# Shaping a helical minibinder against ribosomal protein bL21

A loop proline, flanked by a lysine, marks one end of the binding site on large ribosomal subunit protein bL21 from *Endomicrobium trichonymphae*. The rest of the site is formed mostly by β-strands bearing both aliphatic and polar side chains.

Target sequence: MYAIIKTGGKQYKVEKGVSLVVEKLKGVEAGQEVILREVLLLADGEKLTVGKPIIESARVVAKVVSQKRGPKVLVFKRKPKKGYKKLQGHRQYVTELEITGINT

Starting binder, 64 residues: SPEELRIIIDILRRILKILVIRAPRTKSPEEAEAIEEFIFRILAIIADLHEELEEEEEEEEEEQ

Computed backbone of the complex, before any changes:
Amino acid sequence: MYAIIKTGGKQYKVEKGVSLVVEKLKGVEAGQEVILREVLLLADGEKLTVGKPIIESARVVAKVVSQKRGPKVLVFKRKPKKGYKKLQGHRQYVTELEITGINT
Amino acid sequence: SPEELRIIIDILRRILKILVIRAPRTKSPEEAEAIEEFIFRILAIIADLHEELEEEEEEEEEEQ
């Protein structure tokens, strides 16, 4: 059984017991339980549920493992001005989660 | 129009059901990964279309 969730503008495939690194979740600390409510799809063997766009009855439960900075990423920045280009180093803050359950 | 958006969303949801059923039954890991990426893209399109549908429904209610 797996789900596809949306958090921080990105989609993730999750299963119970899987670790996941997502965009920083505000207001949580390591060791806390969080509920991910934007569940787009549930697949349980041959049983499929697809959200409209969210499956309102579904929740993904996760434990916060850590709040940390992600690896450095070089970002190519282009401003609206003609001919301006900039290469930047960027590190995003991320939250590491352990998926503890998928509840329907 | 809202009716056209609902039809498109329904078609995409039907495609999703086919892809999800096929992904675990594919013979190659490369094909399975490609199907999974396609599923992600269709879900993103459905979300965008639902947002547009909500905006159009609000406009129709205000005009009534």
């Amino acid at each position: 059984m797996y789900a596809i969730i949306k958090t921080g503008g990105k989609q993730y495939k999750v299963e119970k017991g899987v670790s996941l690194v997502v965009e920083k979740l505000k207001g949580v600390e390591a060791g806390q339980e969080v509920i991910l409510r934007e569940v787009l799809l549930l697949a349980d063997g041959e049983k499929l549920t697809v959200g409209k766009p969210i499956i309102e009855s579904a929740r993904v439960v996760a434990k916060v493992v850590s709040q940390k900075r992600g690896p450095k990423v070089l970002v190519f920045k282009r401003k609206p001005k003609k001919g301006y280009k900039k290469l930047q180093g960027h590190r995003q803050y991320v939250t590491e989660l352990e998926i503890t359950g998928i509840n329907t | 129009s809202p009716e056209e958006l609902r039809i498109i969303i329904d078609i995409l949801r039907r495609i999703l059901k086919i892809l999800v059923i096929r992904a675990p039954r594919t013979k190659s890991p490369e094909e399975a990964e490609a199907i999974e990426e396609f599923i992600f893209r269709i879900l993103a399109i459905i979300a965008d279309l639902h947002e547009e549908l909500e905006e159009e429904e609000e406009e129709e209610e205000e005009e009534q």

All structures and outcomes here were computed, and none was checked by experiment.

In the starting model, binder helix 1 placed Arg13, Leu16, Lys17 and Val20 along the target stretch from Leu48 to Lys52. From helix 2, Phe40 and Leu43 met around target Ile4, Glu36 paired with target Lys13, and His50 reached target Lys52 and Pro53. Each mutant carried several binder substitutions and was compared with the parent sequence, the best design up to that point.

## Mutant 1

Ile39Phe, Phe40Gly and Leu43Val together scored far below the parent sequence, and no reliable complex was predicted. In helix 2, Ile39 had only grazed the target, but Phe40 had covered target Ile4, Gln11, Tyr12 and Lys13, and Leu43 had rested on Ile4, Leu40 and Leu41. Removing one side chain and shortening its neighbour probably hollowed out this hydrophobic cluster.

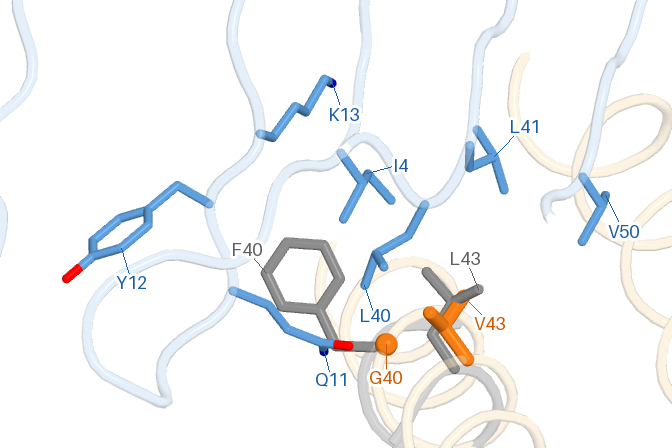
Leu43Val and Phe40Gly overlaid on the parent pose near target Ile4 and Leu41, with old side chains gray, new ones orange and target residues blue. These views use one predicted model apiece and draw its polar contacts as dashes; the discussion ignores those that don't recur across predictions.

## Mutant 2

Lys17Arg, Leu43Ala and Ala47Leu were predicted to impair binding. Lys17 had lain against target Leu48, and Ala47 had just brushed Pro53. The mutant's placement was uncertain, but alanine is probably too short to replace Leu43 on target Ile4, Leu40 and Leu41, even with a leucine added one turn away.

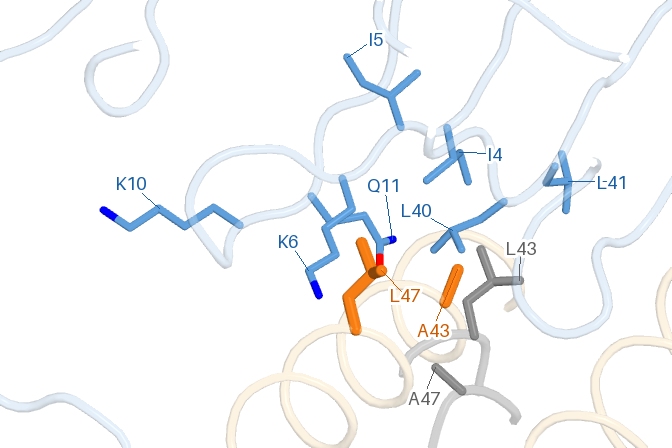
Leu43Ala and Ala47Leu beside target Ile4, Leu40 and Leu41.

## Mutant 3

With Arg13Phe, Ala44Tyr and Ala47Phe, the binder ranked lower and had no dependable docking position. Arg13 had hydrogen-bonded to the backbone of target Val50 and Gly51, which a phenyl ring cannot do. The rings replacing the alanines may also have crowded target Gln11 and Pro53.

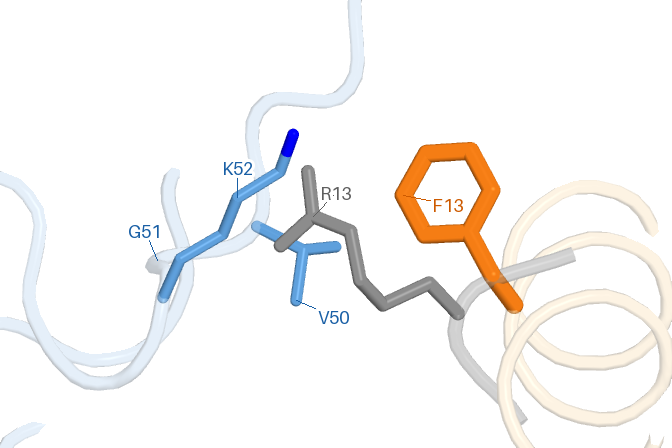
Arg13Phe beside target Val50, Gly51 and Lys52.

## Mutant 4

Predicted affinity increased with Pro24Gln, Ala44Asp and Glu63Asn. Pro24 in helix 1 had made no lasting contact, whereas Gln24 packed against the target's Gly45 loop and hydrogen-bonded to its backbone. Asp44 turned a glancing contact with target Gln11 into a hydrogen bond, while residue 63 stayed off the interface. Either new polar contact could have contributed, and this mutant became the parent sequence.

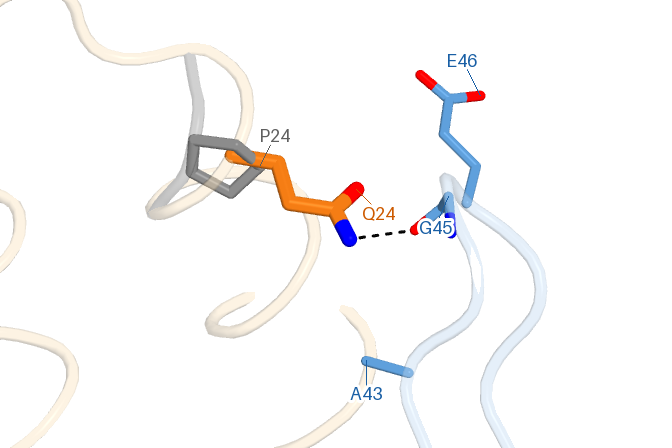
Pro24Gln beside target Ala43, Gly45 and Glu46.

## Mutant 5

The combination of Gln24Asn, Ala47Leu and His50Asp was inferior by the score. The shorter Asn24 kept the hydrogen bond to target Gly45 but lost the packing. Asp50 barely reached target Pro53, where histidine had lain against both Lys52 and Pro53. Leu47 gained contact with target Leu40 and Pro53, apparently without making up for these losses.

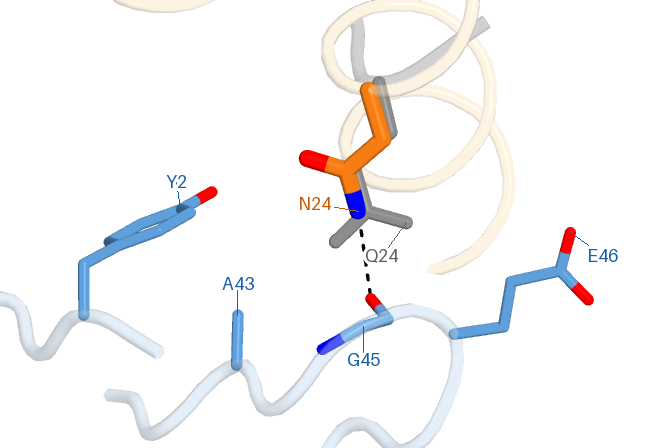
Gln24Asn beside target Ala43, Gly45 and Glu46.

## Mutant 6

Phe40Met, Ile42Thr and Asp44Ala lowered the predicted affinity. Met40 spread over target Ile4, Gln11, Tyr12 and Lys13, but the backbone hydrogen bond between residue 40 and Gln11 disappeared. Ala44 also gave up its predecessor's bond to Gln11, and residue 42 made no steady contact in either form. Weaker polar anchoring at Gln11 was a plausible cause.

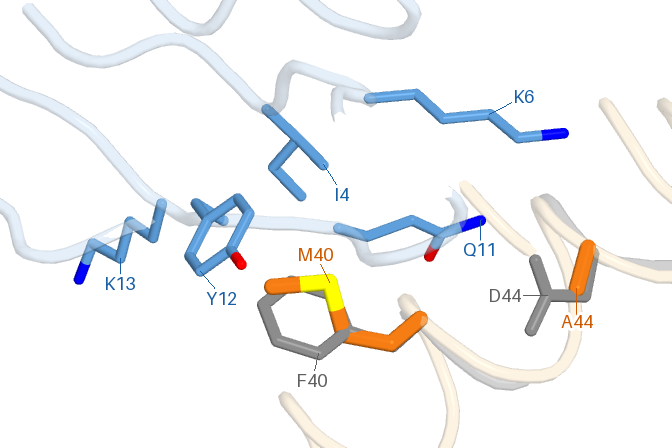
Phe40Met and Asp44Ala near target Ile4, Lys6 and Gln11.

## Mutant 7

Ile18Ser, His50Ala and Glu51Lys left the score essentially unchanged, and the parent sequence was retained. Residues 18 and 51 lay outside the interface. Ala50 still touched target Pro53 but no longer Lys52, and binder Leu43 lost contact with target Leu41. The histidine ring therefore seemed dispensable.

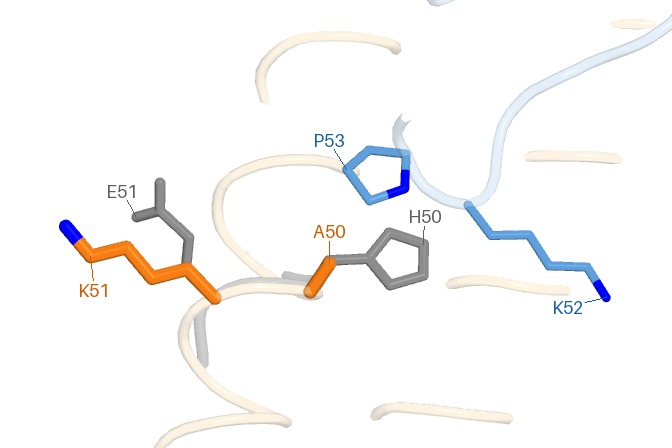
His50Ala and Glu51Lys near target Lys52 and Pro53.

## Mutant 8

Lys17Met, Phe40Leu and Leu43Gly were predicted to impair binding severely, and the model found no convincing complex. Methionine and leucine could in principle still supply nonpolar contact with target Leu48 and Ile4, respectively. Glycine at 43 was the likelier problem, since it offers no side chain to the hydrophobic patch and tends to destabilize helices.

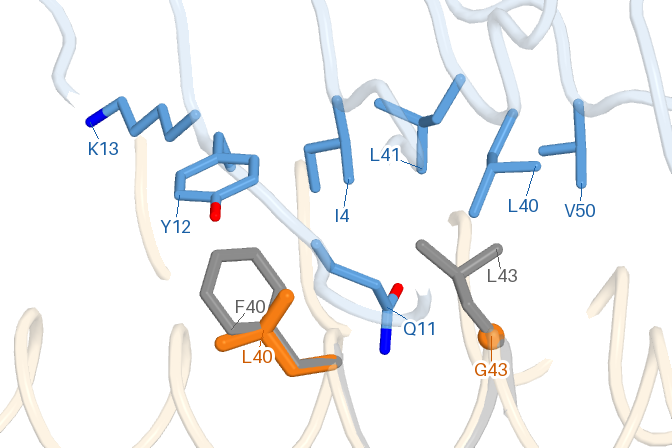
Phe40Leu and Leu43Gly overlaid on the parent pose near target Ile4, Leu40 and Leu41.

## Mutant 9

The mutant carrying Phe40Leu, Leu43Tyr and Ala47Ile scored below the parent sequence and could not be placed with confidence. These positions run along one face of helix 2, opposite target Ile4, Leu40, Leu41 and Pro53. A rigid tyrosine may have fitted poorly where leucine had nestled, suggesting that shape mattered as well as size.

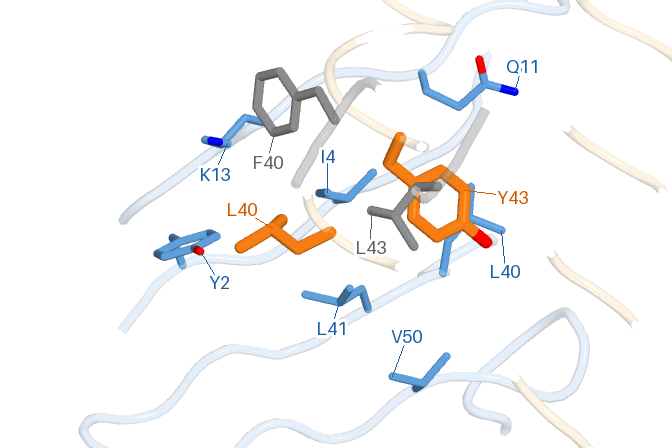
Leu43Tyr and Phe40Leu among target Ile4, Gln11, Leu40 and Leu41.

## Mutant 10

Arg13Trp, Gln24Met and Ile39Leu ranked much lower, with no trustworthy binding mode. Tryptophan removed a positive charge near target Lys52, but also the guanidinium group suited to bonding with the Val50 and Gly51 backbone. Methionine could not reproduce glutamine's hydrogen bond to target Gly45. These polar losses probably mattered more than the conservative change at the marginal residue 39.

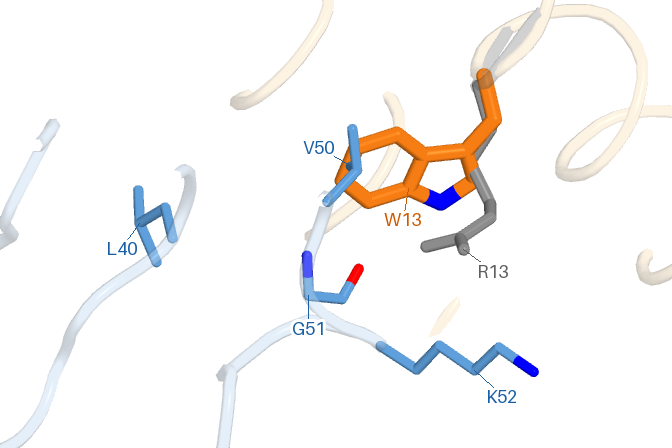
Arg13Trp overlaid on the parent pose near target Val50, Gly51 and Lys52.

## Mutant 11

Predicted affinity fell sharply with Lys17Glu, Leu43Gln and Asp44Gly, and the binder's position became uncertain. The substitutions reversed the charge beside target Leu48, brought an amide to the nonpolar patch around Ile4, and removed the side chain that bonded to Gln11. Any of these could have been costly.

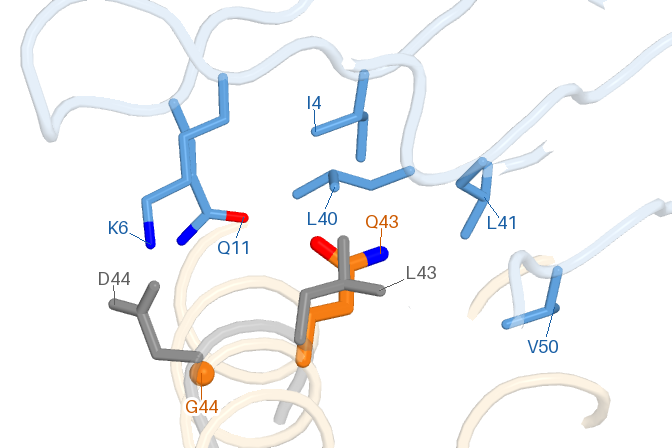
Leu43Gln and Asp44Gly overlaid on the parent pose near target Ile4, Gln11 and Leu41.

## Mutant 12

Pro2Val, Leu16Ala and Phe40Met were predicted to improve binding greatly. Residue 2 remained clear of the target, and Ala16 still touched target Val50. Met40 packed on target Ile4, Gln11 and Tyr12 and, unlike in mutant 6, kept the backbone hydrogen bond to Gln11.

Elsewhere, binder Lys17 gained contact with target Val50, Val20 with Leu41, and Ile21 with Leu48, although binder Arg25 lost a salt bridge to target Glu46. The smaller residue 16 may have let helix 1 settle closer, while flexible methionine adapted to the strand surface. All three substitutions were carried into the new parent sequence.

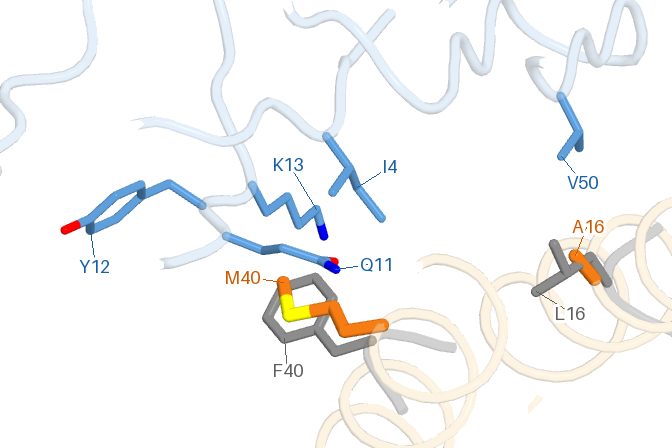
Phe40Met and Leu16Ala near target Ile4, Gln11, Tyr12 and Val50.

## Mutant 13

Ala16Leu, Glu36Asn and Ile46Phe made a design far inferior by the score. Neutral Asn36 lost the salt bridge to target Lys13, and residue 46 shifted from target Pro53 to Val50, which Leu16 also touched. Binder Arg13 lost its hydrogen bond to Val50 and its packing on Lys52, and Lys17 left Val50, although the Arg25 bridge to target Glu46 returned. Extra bulk around Val50 may have displaced helix 1, compounding the loss of the charge pair at Lys13.

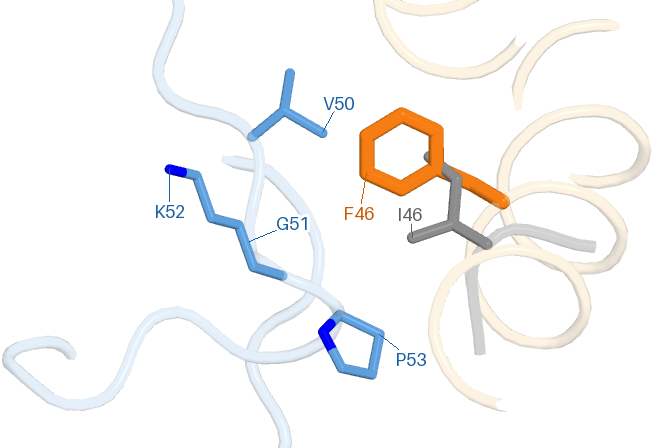
Ile46Phe beside target Val50, Gly51, Lys52 and Pro53.

## Mutant 14

Val20Ile, Leu43Ala and His50Ser scored well below the parent sequence and yielded no credible complex. Val20 had packed on target Leu41 and Leu48, and His50 had touched Pro53 while bonding to the Lys52 backbone. Since position 50 had already tolerated a small residue, suspicion fell mainly on the truncation of Leu43, as in mutant 2.

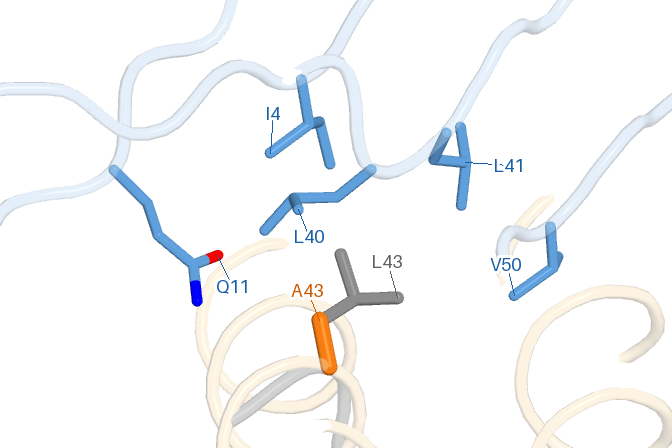
Leu43Ala overlaid on the parent pose near target Ile4, Leu40 and Leu41.

## Mutant 15

With Ile8Glu, His50Ser and Glu57Lys, the design ranked higher and became the parent sequence. Ser50 preserved both the hydrogen bond to the target Lys52 backbone and the packing on Pro53. Residues 8 and 57 made no steady contact, and binder Ala16 eased away from target Val50. The contacts did not explain the gain.

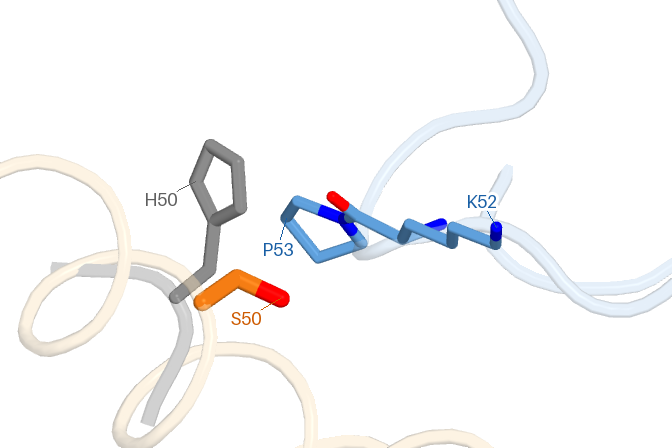
His50Ser beside target Lys52 and Pro53.

## Mutant 16

Glu36Arg, Met40Tyr and Leu43Tyr caused a large decrease in predicted affinity, leaving the complex poorly defined. Arginine put a positive charge opposite target Lys13, where glutamate had formed a salt bridge. The tyrosines probably also overfilled the space around target Ile4.

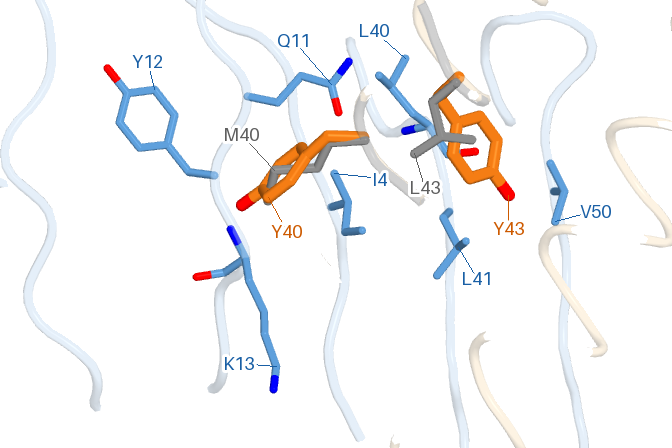
Leu43Tyr and Met40Tyr overlaid on the parent pose near target Ile4, Gln11 and Lys13.

## Mutant 17

The substitutions Arg13Met, Glu36Asn and Met40Glu ranked far lower, without a reliable docked structure. Methionine lacked arginine's hydrogen-bond donors for target Val50, asparagine lacked the charge to pair with Lys13, and glutamate brought a carboxylate to nonpolar Ile4. Each was a plausible chemical mismatch.

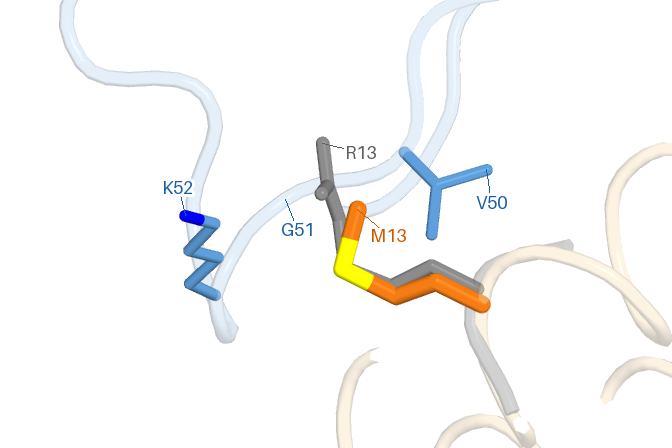
Arg13Met overlaid on the parent pose near target Val50, Gly51 and Lys52.

## Mutant 18

Arg13Phe, Val20Ile and Glu36His were predicted to impair binding greatly, and no orientation was well supported. The side chains that had bonded to the target Val50 backbone and paired with Lys13 were again replaced together. Their loss offered a simpler explanation than the extra methylene beside target Leu41 and Leu48, though that was never tested alone.

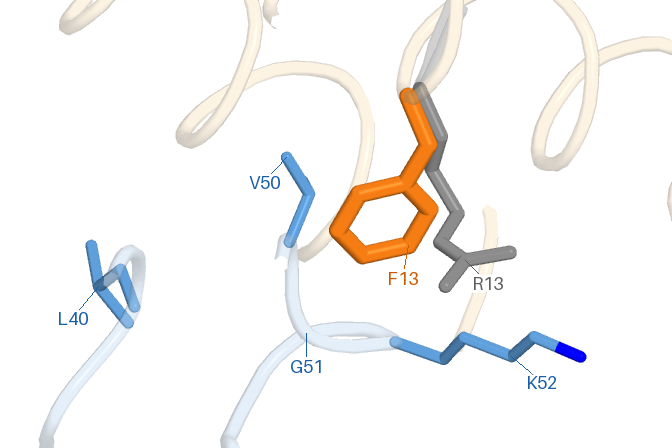
Arg13Phe overlaid on the parent pose near target Val50, Gly51 and Lys52.

## Mutant 19

Asp10Glu, Ala16Val and Leu43Gln scored far below the parent sequence, and the binder could not be docked convincingly. Asp10 and Ala16 had only skimmed target Lys52 and Val50, respectively. Branched valine may have crowded Val50, but the clearer mismatch was polar glutamine facing target Ile4, Leu40 and Leu41.

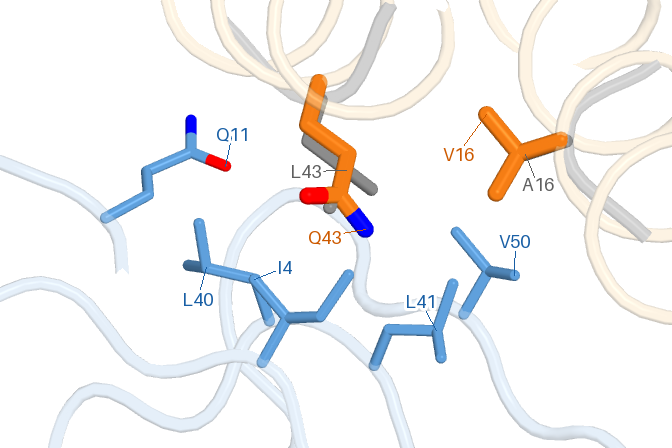
Leu43Gln and Ala16Val overlaid on the parent pose near target Ile4, Leu41 and Val50.

## The resulting design

Mutant 15 was the best design overall, scoring far above the starting binder with a confidently predicted interface. It combined the substitutions of mutants 4, 12 and 15.

Final sequence: SVEELRIEIDILRRIAKILVIRAQRTKSPEEAEAIEEFIMRILDIIADLSEELEEEKEEEEENQ

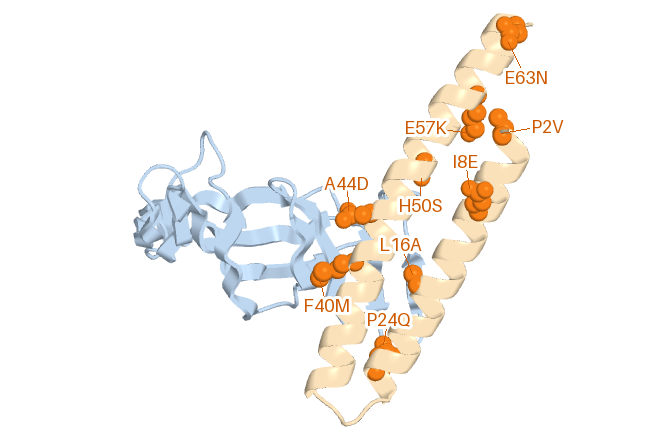
The final complex, with the target pale blue, the binder pale orange and side chains that differ from the start shown as orange spheres.

## What the target wants from a binder

Because substitutions always came in groups, these preferences are inferences. The predictions favored a hydrophobic centre, with binder Leu43 on target Ile4, Leu40 and Leu41, and a flexible, nonpolar Met40 over Ile4, Gln11 and Tyr12. Binder Lys17, Val20 and Ile21 extended the packing across target Leu41, Leu48 and Val50, alongside a small residue at 16.

Around this centre, they favored matched polar partners: binder Arg13 for the target Val50 backbone, Glu36 for Lys13, and Asp44 for Gln11 and, in the final model, a salt bridge to Lys6. Binder Ile46, Ala47 and Ser50 covered target Pro53, with serine sufficient to bond to the Lys52 backbone. Gln24 was retained, but its Gly45 contact was not among those of the final interface.

The predictions argued against smaller, polar or aromatic replacements for Leu43, nonpolar replacements for Arg13, loss of the acidic side chains at 36 and 44, and added bulk at binder positions 16, 46 and 47.